Target, a bacterial type II toxin-antitoxin mRNA interferase toxin of the RelE/StbE family: MLKLSYTSQFKRDYKRYEHNKTVVDALQEALNKLITEIPLPAKYKDHQLKGNLNNCRECHLTPDVLLLYRIQDEVLILVRIGTHSNLFN

Starting binder, a 126-residue nanobody (VHH): QVQLVESGGGLVQAGGSLRLSCAASGNLSVYYVMGWYRQTPGSQRELVATIEVIAGRFAGNTNYVDSVKGRFTISGDNAKNTVYLQMSSLKPEDTAVYYCNLEDPLAIDPAEGDYWGQGTQVTVSS

Co-folded model of the target and the binder:
């Protein structure tokens, strides 16, 4: 299983969602799959980012809320969580 | 809010075994660390063992203080949200109050980031 880590930015982002059951439930499922290296279900639309974030992946926890993560040296790193505009503007 | 309920302490002869249990309930995060600490009067609480809980699974990394390696095993039951400490080859030096701990490193509010049980006495007689 992968080890888990997170950025300080993820911790700040997560505060907005920690009481949102829909987002938390999706995050729990995604983390379970990711740490055991099982492919995410198609609904998550998991894909690699391009450009300066090409070492990161993105998946959709809900239609509007994204998880940005990367896997490096057997560590799953949670980079950010938020809406597209919050993460990329 | 998280509640921790400990059980399994008691009196045992040196060389014996005990199994401690700690059930967690309440609003559990997607990632937290559960473990056991112990304390004797006049000393600081000492880490004994920890286990990561990731997405409700007791399948993350474990850590042990050197004095218990090979004798104590931390594990968990996903369905019960319960962590266990299997203690074997007990020594009089293991006599202490054992506290269950749950740490949520993602909690921003300090009051929601660190929870402790009431403690359970383990006494190992020679």
């Amino acid at each position: 299983m992968l080890k888990l880590s997170y950025t300080s930015q993820f911790k700040r982002d997560y505060k907005r969602y920690e009481h949102n059951k829909t987002v938390v439930d999706a995050l729990q499922e995604a983390l379970n799959k990711l740490i055991t290296e099982i492919p995410l279900p198609a609904k998550y639309k998991d894909h690699q980012l391009k450009g300066n974030l090409n070492n990161c992946r993105e998946c959709h926890l809900t239609p509007d809320v994204l998880l940005l993560y990367r896997i490096q040296d057997e560590v799953l790193i949670l980079v950010r969580i938020g809406t597209h505009s919050n993460l990329f503007n | 809010q998280v509640q921790l309920v400990e059980s399994g302490g008691g009196l045992v002869q040196a060389g014996g075994s005990l199994r401690l249990s700690c059930a967690a309930s309440g609003n559990l995060s997607v990632y937290y660390v559960m473990g056991w600490y112990r304390q004797t009067p006049g000393s600081q609480r000492e880490l004994v063992a920890t286990i990561e809980v990731i997405a409700g699974r007791f399948a993350g990394n474990t850590n042990y203080v050197d004095s218990v390696k090979g004798r104590f095993t931390i594990s968990g039951d996903n369905a019960k949200n319960t962590v266990y400490l299997q203690m074997s080859s007990l020594k009089p030096e293991d006599t202490a109050v054992y506290y269950c701990n749950l740490e949520d490193p993602l909690a921003i509010d300090p009051a929601e980031g660190d929870y402790w049980g009431q403690g359970t006495q383990v006494t190992v007689s020679s």

The site spans the target's N-terminal Met1, the strand residues Leu4, Tyr6 and Leu78, a helical stretch from Phe10 to Glu18 with the loop residue His19 after it, and a second from Val24 to Thr36. Numbering runs sequentially along each chain and follows no antibody scheme. All structures and binding effects here are computed, and none has been measured.

Every substitution is in the binder, and each variant is compared with the working design, the best so far. At first that is the starting nanobody, which the model cannot place reliably on the target.

## Variant 1: Leu106 to Phe

Leu106 to Phe, in CDR3, counts as a loss for predicted binding. The aliphatic side chain becomes a larger, flat ring, but neither version has a dependable position on the target, so contacts cannot explain the difference. Leu106 stays.

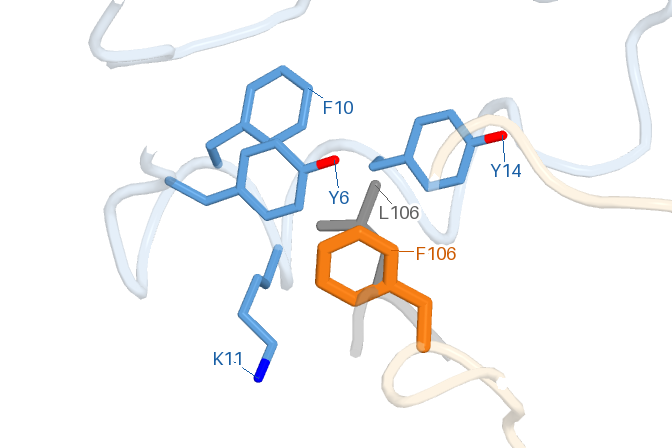
Leu106 to Phe near target Tyr6, Phe10, Lys11 and Tyr14, with the old side chain gray, the new one orange and the target's residues blue. Each close-up shows one of several predicted models, with close polar atoms joined by dashes; some don't hold up in repeat predictions, and the text doesn't count them.

## Variant 2: Pro105 to Leu

Benchmarked against the working design, the Pro105 to Leu variant ranks higher for predicted binding. The nanobody now takes up a defined position, with the backbone of this CDR3 residue hydrogen-bonded to target Tyr6. Proline restricts the backbone and has no amide hydrogen, so removing it may let the loop settle against the target. Leu105 is carried forward.

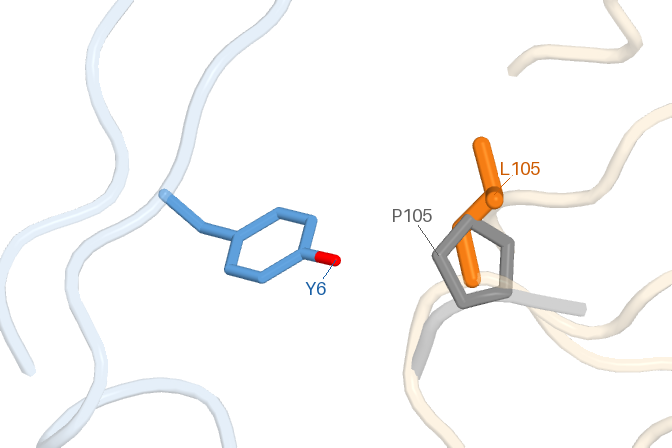
Pro105 to Leu beside target Tyr6.

## Variant 3: Ala59 to Trp and Leu106 to Tyr

Introduce Ala59 to Trp with Leu106 to Tyr and the result is a steep decline in predicted binding. In the working design, Ala59 in CDR2 rests against target Met1, and Leu106 nestles among target Tyr6, Phe10 and Tyr14. With both enlarged, the model no longer finds a reliable docking. Crowding is plausible at either position, but the effects cannot be separated. Neither substitution is kept.

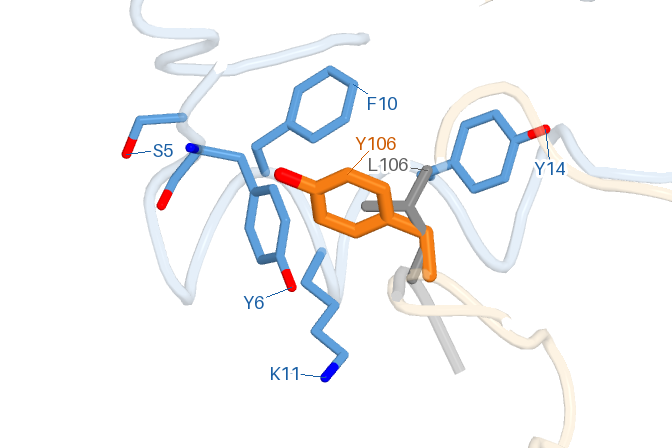
Leu106 to Tyr, with the variant laid onto the earlier design's pose, near target Tyr6, Phe10, Lys11 and Tyr14.

## Variant 4: Ala55 to Ser and Ile108 to Tyr

Ala55 to Ser with Ile108 to Tyr counts as roughly neutral for predicted binding. In CDR2, Ala55 contacts target Gln28 and Leu31 and makes a backbone hydrogen bond to Asn32. Serine keeps that bond, lies against Leu31 and Asn32, and hydrogen-bonds to the Gln28 backbone. In CDR3, Ile108 lies along target Lys11, Arg12 and Lys15, whereas tyrosine reaches only Lys15.

Elsewhere, binder Arg57 gains contact with target Asn32, binder Asp104 loses its like-charge encounter with target Glu18, and binder Leu106 loses target Phe10. Gains and losses may cancel, and the working design is unchanged.

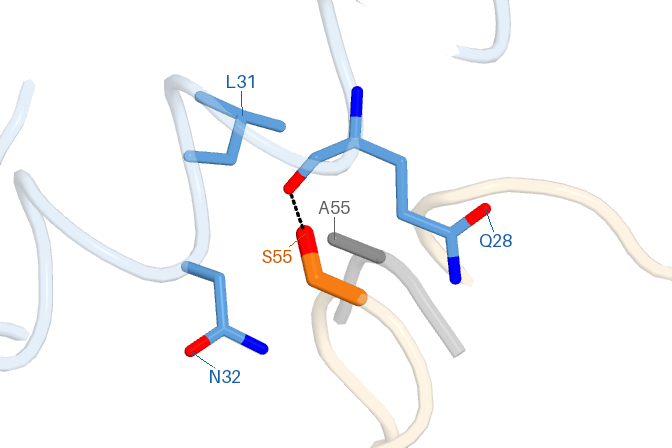
Ala55 to Ser among target Gln28, Leu31 and Asn32.

## Variant 5: Ala107 to Lys

Compared with the working design, the Ala107 to Lys variant ranks higher for predicted binding. Ala107, in CDR3, makes a backbone hydrogen bond to target Lys11. Lysine instead lies against target Glu18 and forms a salt bridge with it, and binder Asp104 is no longer close to that glutamate. Giving Glu18 a positive neighbor in place of a negative one probably accounts for the gain. Lys107 is kept.

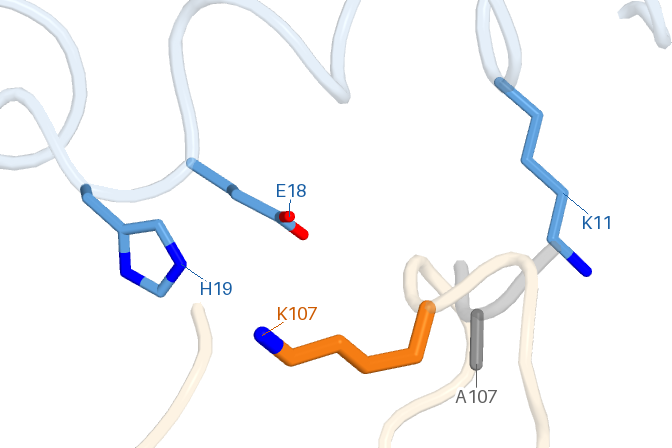
Ala107 to Lys with target Lys11, Glu18 and His19.

## Variant 6: Ala59 to Val

Introducing Ala59 to Val gives no real shift in predicted binding. Alanine sits against target Met1, while valine only grazes it. The small branched side chain seems tolerated but adds no useful contact, so Ala59 stays.

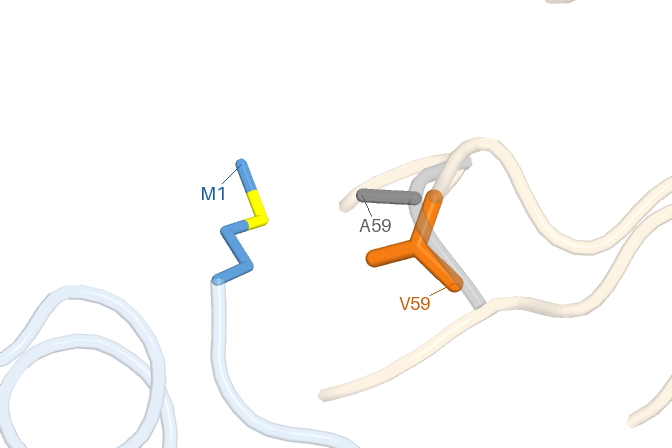
Ala59 to Val beside target Met1.

## Variant 7: Val30 to Arg and Lys107 to Arg

Val30 to Arg with Lys107 to Arg counts as a heavy loss for predicted binding. Val30, in CDR1, lies against target Leu27, Gln28 and Leu31, and Lys107 pairs with target Glu18. The variant has no trustworthy placement. A long, charged side chain against two leucines is the likelier problem, since position 107 keeps its charge, but neither substitution is tested alone. Both are dropped.

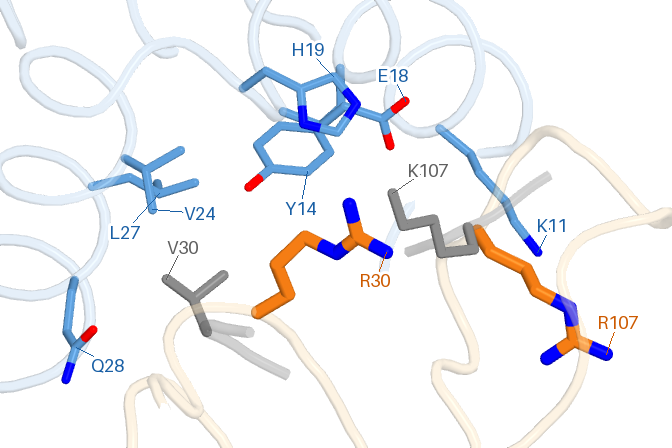
Val30 to Arg and Lys107 to Arg, with the variant laid onto the earlier design's pose, near target Tyr14, Glu18, Val24, Leu27 and Gln28.

## Variant 8: Arg57 to Ile

Set against the working design, the Arg57 to Ile variant ranks higher for predicted binding. This CDR2 arginine touches and hydrogen-bonds to target Asn32, whereas isoleucine settles against target Met1 and Ile35. A compact hydrophobic side chain probably suits those nonpolar residues well enough to outweigh the lost bond. Ile57 joins the working design.

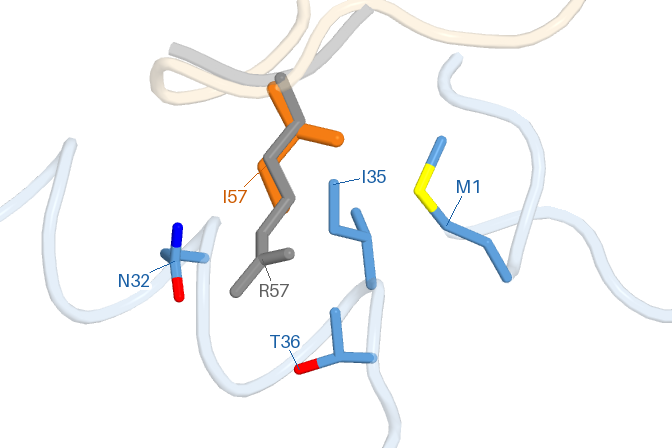
Arg57 to Ile among target Met1, Asn32, Ile35 and Thr36.

## Variant 9: Ala59 to Leu

Introduce Ala59 to Leu and predicted binding falls sharply. Alanine now only brushes target Met1, and leucine makes fuller contact with it, so the contacts do not explain the fall. Given that valine is tolerated, this CDR2 position may have room only for short side chains. Ala59 stays.

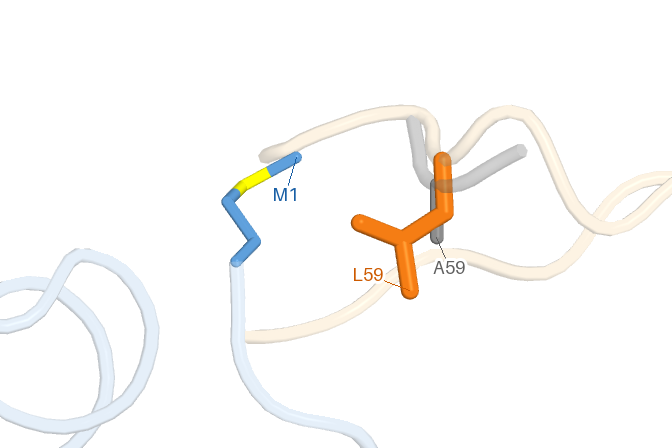
Ala59 to Leu beside target Met1.

## Variant 10: Ala55 to Glu

Ala55 to Glu counts as a large setback for predicted binding. Alanine fits against target Leu31 and Asn32, with its backbone bonded to Asn32, but with glutamate the nanobody has no reliable placement. A spot this close to the helix seems to accept alanine or serine while lacking room for a longer, charged side chain. Ala55 stays.

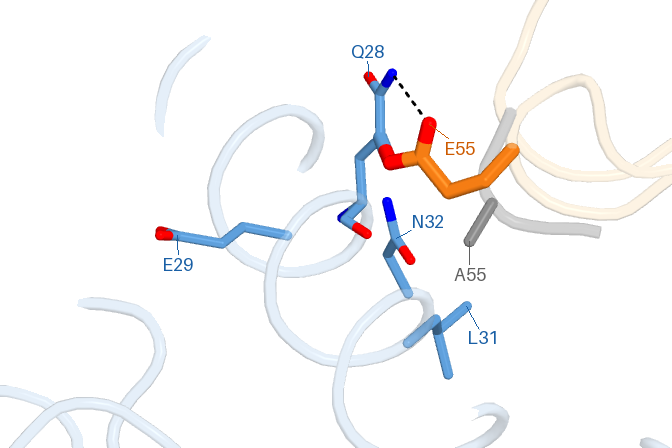
Ala55 to Glu near target Gln28, Glu29, Leu31 and Asn32.

## Variant 11: Ser29 to Pro

Benchmarked against the working design, the Ser29 to Pro variant ranks higher for predicted binding. Both residues only skim target Gln28, and binder Val30 loses its contact with that glutamine, so direct contacts do not account for the gain. Proline may stiffen CDR1 in a shape that suits the site. Pro29 is carried forward.

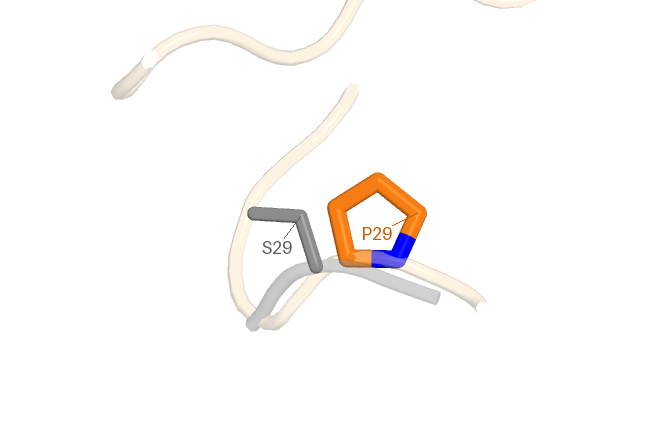
Ser29 to Pro, with no target residue close enough to be drawn.

## Variant 12: Ile57 to Arg

Introducing Ile57 to Arg, a return to the starting residue, gives a decline in predicted binding. Isoleucine here contacts just target Met1. Arginine touches Met1, Asn32 and Thr36 and hydrogen-bonds to Asn32, while binder Leu105 gains a backbone hydrogen bond to target Lys11. The added contacts may not repay the cost of confining a flexible, charged side chain beside a nonpolar patch. Ile57 stays, now favored in both directions.

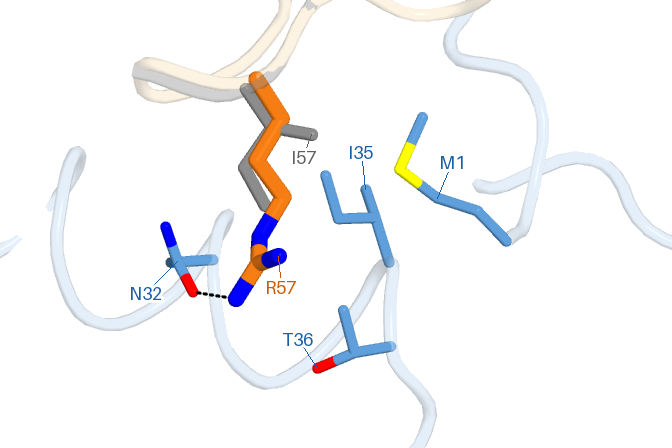
Ile57 to Arg among target Met1, Asn32, Ile35 and Thr36.

## Variant 13: Leu105 to Phe

Leu105 to Phe counts as a loss for predicted binding. Phenylalanine keeps leucine's backbone hydrogen bond to target Tyr6 and adds one to target Lys11, so the contacts leave the result unexplained. Neither side chain makes a steady contact of its own with the target, and the ring may simply fit the CDR3 loop less well. Leu105 stays.

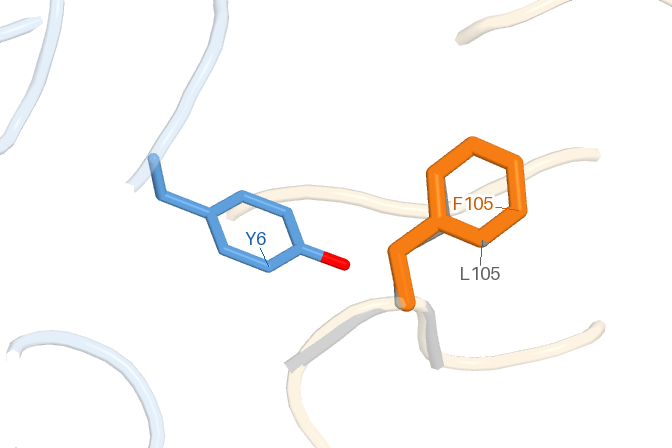
Leu105 to Phe beside target Tyr6.

## Variant 14: Ile54 to Val

Compared with the working design, the Ile54 to Val variant ranks about equally for predicted binding. Both CDR2 side chains lie against target Leu4 and Ile35. Binder Val30 also picks up target Gln28, and binder Ile57 picks up target Ile35, without evident benefit. Either branched hydrophobic residue appears to cover this patch, and Ile54 is retained.

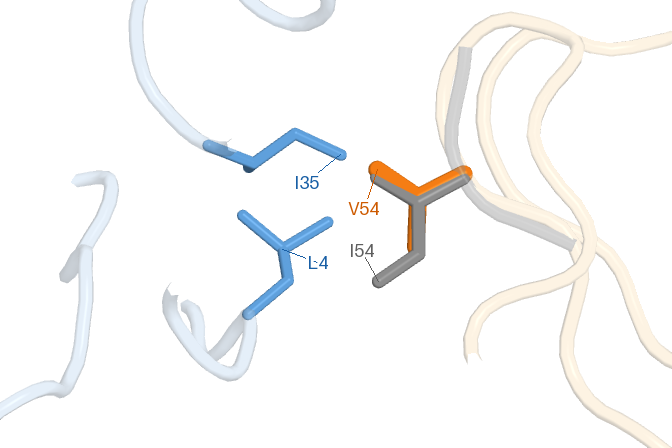
Ile54 to Val against target Leu4 and Ile35.

## Variant 15: Leu106 to Pro

Introduce Leu106 to Pro and the result is a severe decline in predicted binding. Leucine sits among the rings of target Tyr6, Phe10 and Tyr14, whereas with proline the model cannot settle on a docking. Proline probably lacks the reach to fill this aromatic cluster and may also distort CDR3. Leu106 stays.

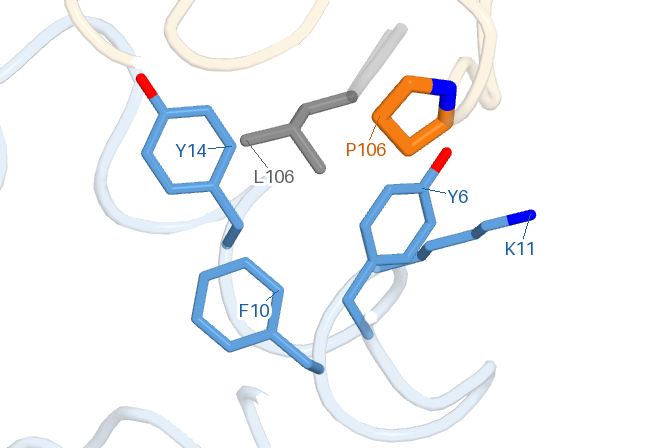
Leu106 to Pro near target Tyr6, Phe10, Lys11 and Tyr14.

## Variant 16: Tyr31 to Trp

Tyr31 to Trp, in CDR1, counts as a major loss for predicted binding. Tyrosine lies against target Leu4 and Tyr6, and tryptophan keeps both while adding Ser5. No lost contact explains the drop, though the larger ring may be an awkward fit against the strand. The substitution is discarded.

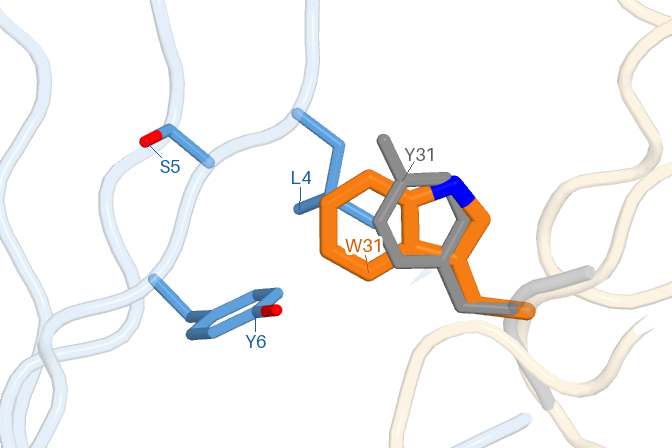
Tyr31 to Trp against target Leu4, Ser5 and Tyr6.

## Variant 17: Tyr31 to Ile and Asp114 to Asn

Set against the working design, the variant with Tyr31 to Ile and Asp114 to Asn ranks higher for predicted binding. Isoleucine keeps tyrosine's contacts with target Leu4 and Tyr6 and also reaches target Leu31, which suggests a better fit between strand and helix. Position 114, in CDR3, has no lasting target contact as either residue. Ile31 is the more visible explanation, but removing a negative charge could also matter, and the two are not separated. Both are carried forward.

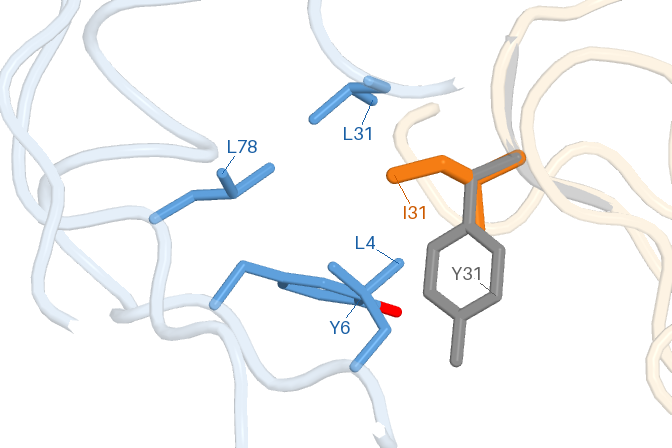
Tyr31 to Ile among target Leu4, Tyr6, Leu31 and Leu78.

## Variant 18: Leu105 to Tyr

Introducing Leu105 to Tyr gives a decline in predicted binding. In the current working design, the Leu105 backbone hydrogen-bonds to target Lys11, and with tyrosine the partner is Tyr6 instead. That switch is a doubtful explanation, since phenylalanine makes both bonds and also fares worse. A poorer fit of aromatic rings in the loop would cover both results. Leu105 stays.

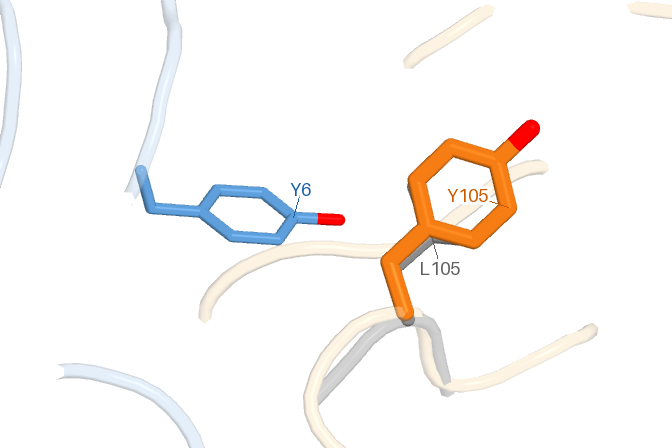
Leu105 to Tyr beside target Tyr6.

## What the predictions favor

The best design overall is variant 17: QVQLVESGGGLVQAGGSLRLSCAASGNLPVIYVMGWYRQTPGSQRELVATIEVIAGIFAGNTNYVDSVKGRFTISGDNAKNTVYLQMSSLKPEDTAVYYCNLEDLLKIDPAEGNYWGQGTQVTVSS

It carries Ser29 to Pro, Tyr31 to Ile, Arg57 to Ile, Pro105 to Leu, Ala107 to Lys and Asp114 to Asn. Its predicted binding is far better than the starting nanobody's, and its interface is modelled with confidence.

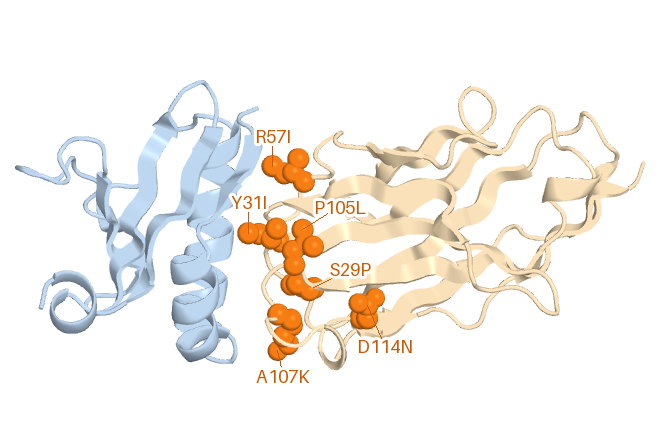
The whole final complex, with the target pale blue, the binder pale orange and the side chains that differ from the start as orange spheres.

The predictions favor a mostly aliphatic binding face. In CDR1, Val30 meets target Leu27, and Ile31 spans target Leu4, Tyr6 and Leu31, with proline preferred to serine just before them. In CDR2, isoleucine or valine at 54 covers target Leu4, and Ile57 meets target Met1. Small side chains suit position 59 and position 55, where alanine lies against target Gln28, Leu31 and Asn32 and bonds to Asn32 through its backbone.

In CDR3, the favored arrangement has Leu105 offering its backbone to target Lys11, Leu106 filling the cluster of target Tyr6, Phe10 and Tyr14, and Ile108 lying along target Lys11, Arg12 and Lys15. Lys107 supplies a positive partner for target Glu18.

The predictions argue against proline or aromatic rings at binder positions 105 and 106, tryptophan at 31, glutamate at 55, arginine at 57 and leucine at 59. Arginine at 30 and tryptophan at 59 are suspect too, though each appears only alongside another substitution. Across this site, a side chain of the right size and polarity tends to do better in the model than one that merely touches more of the target.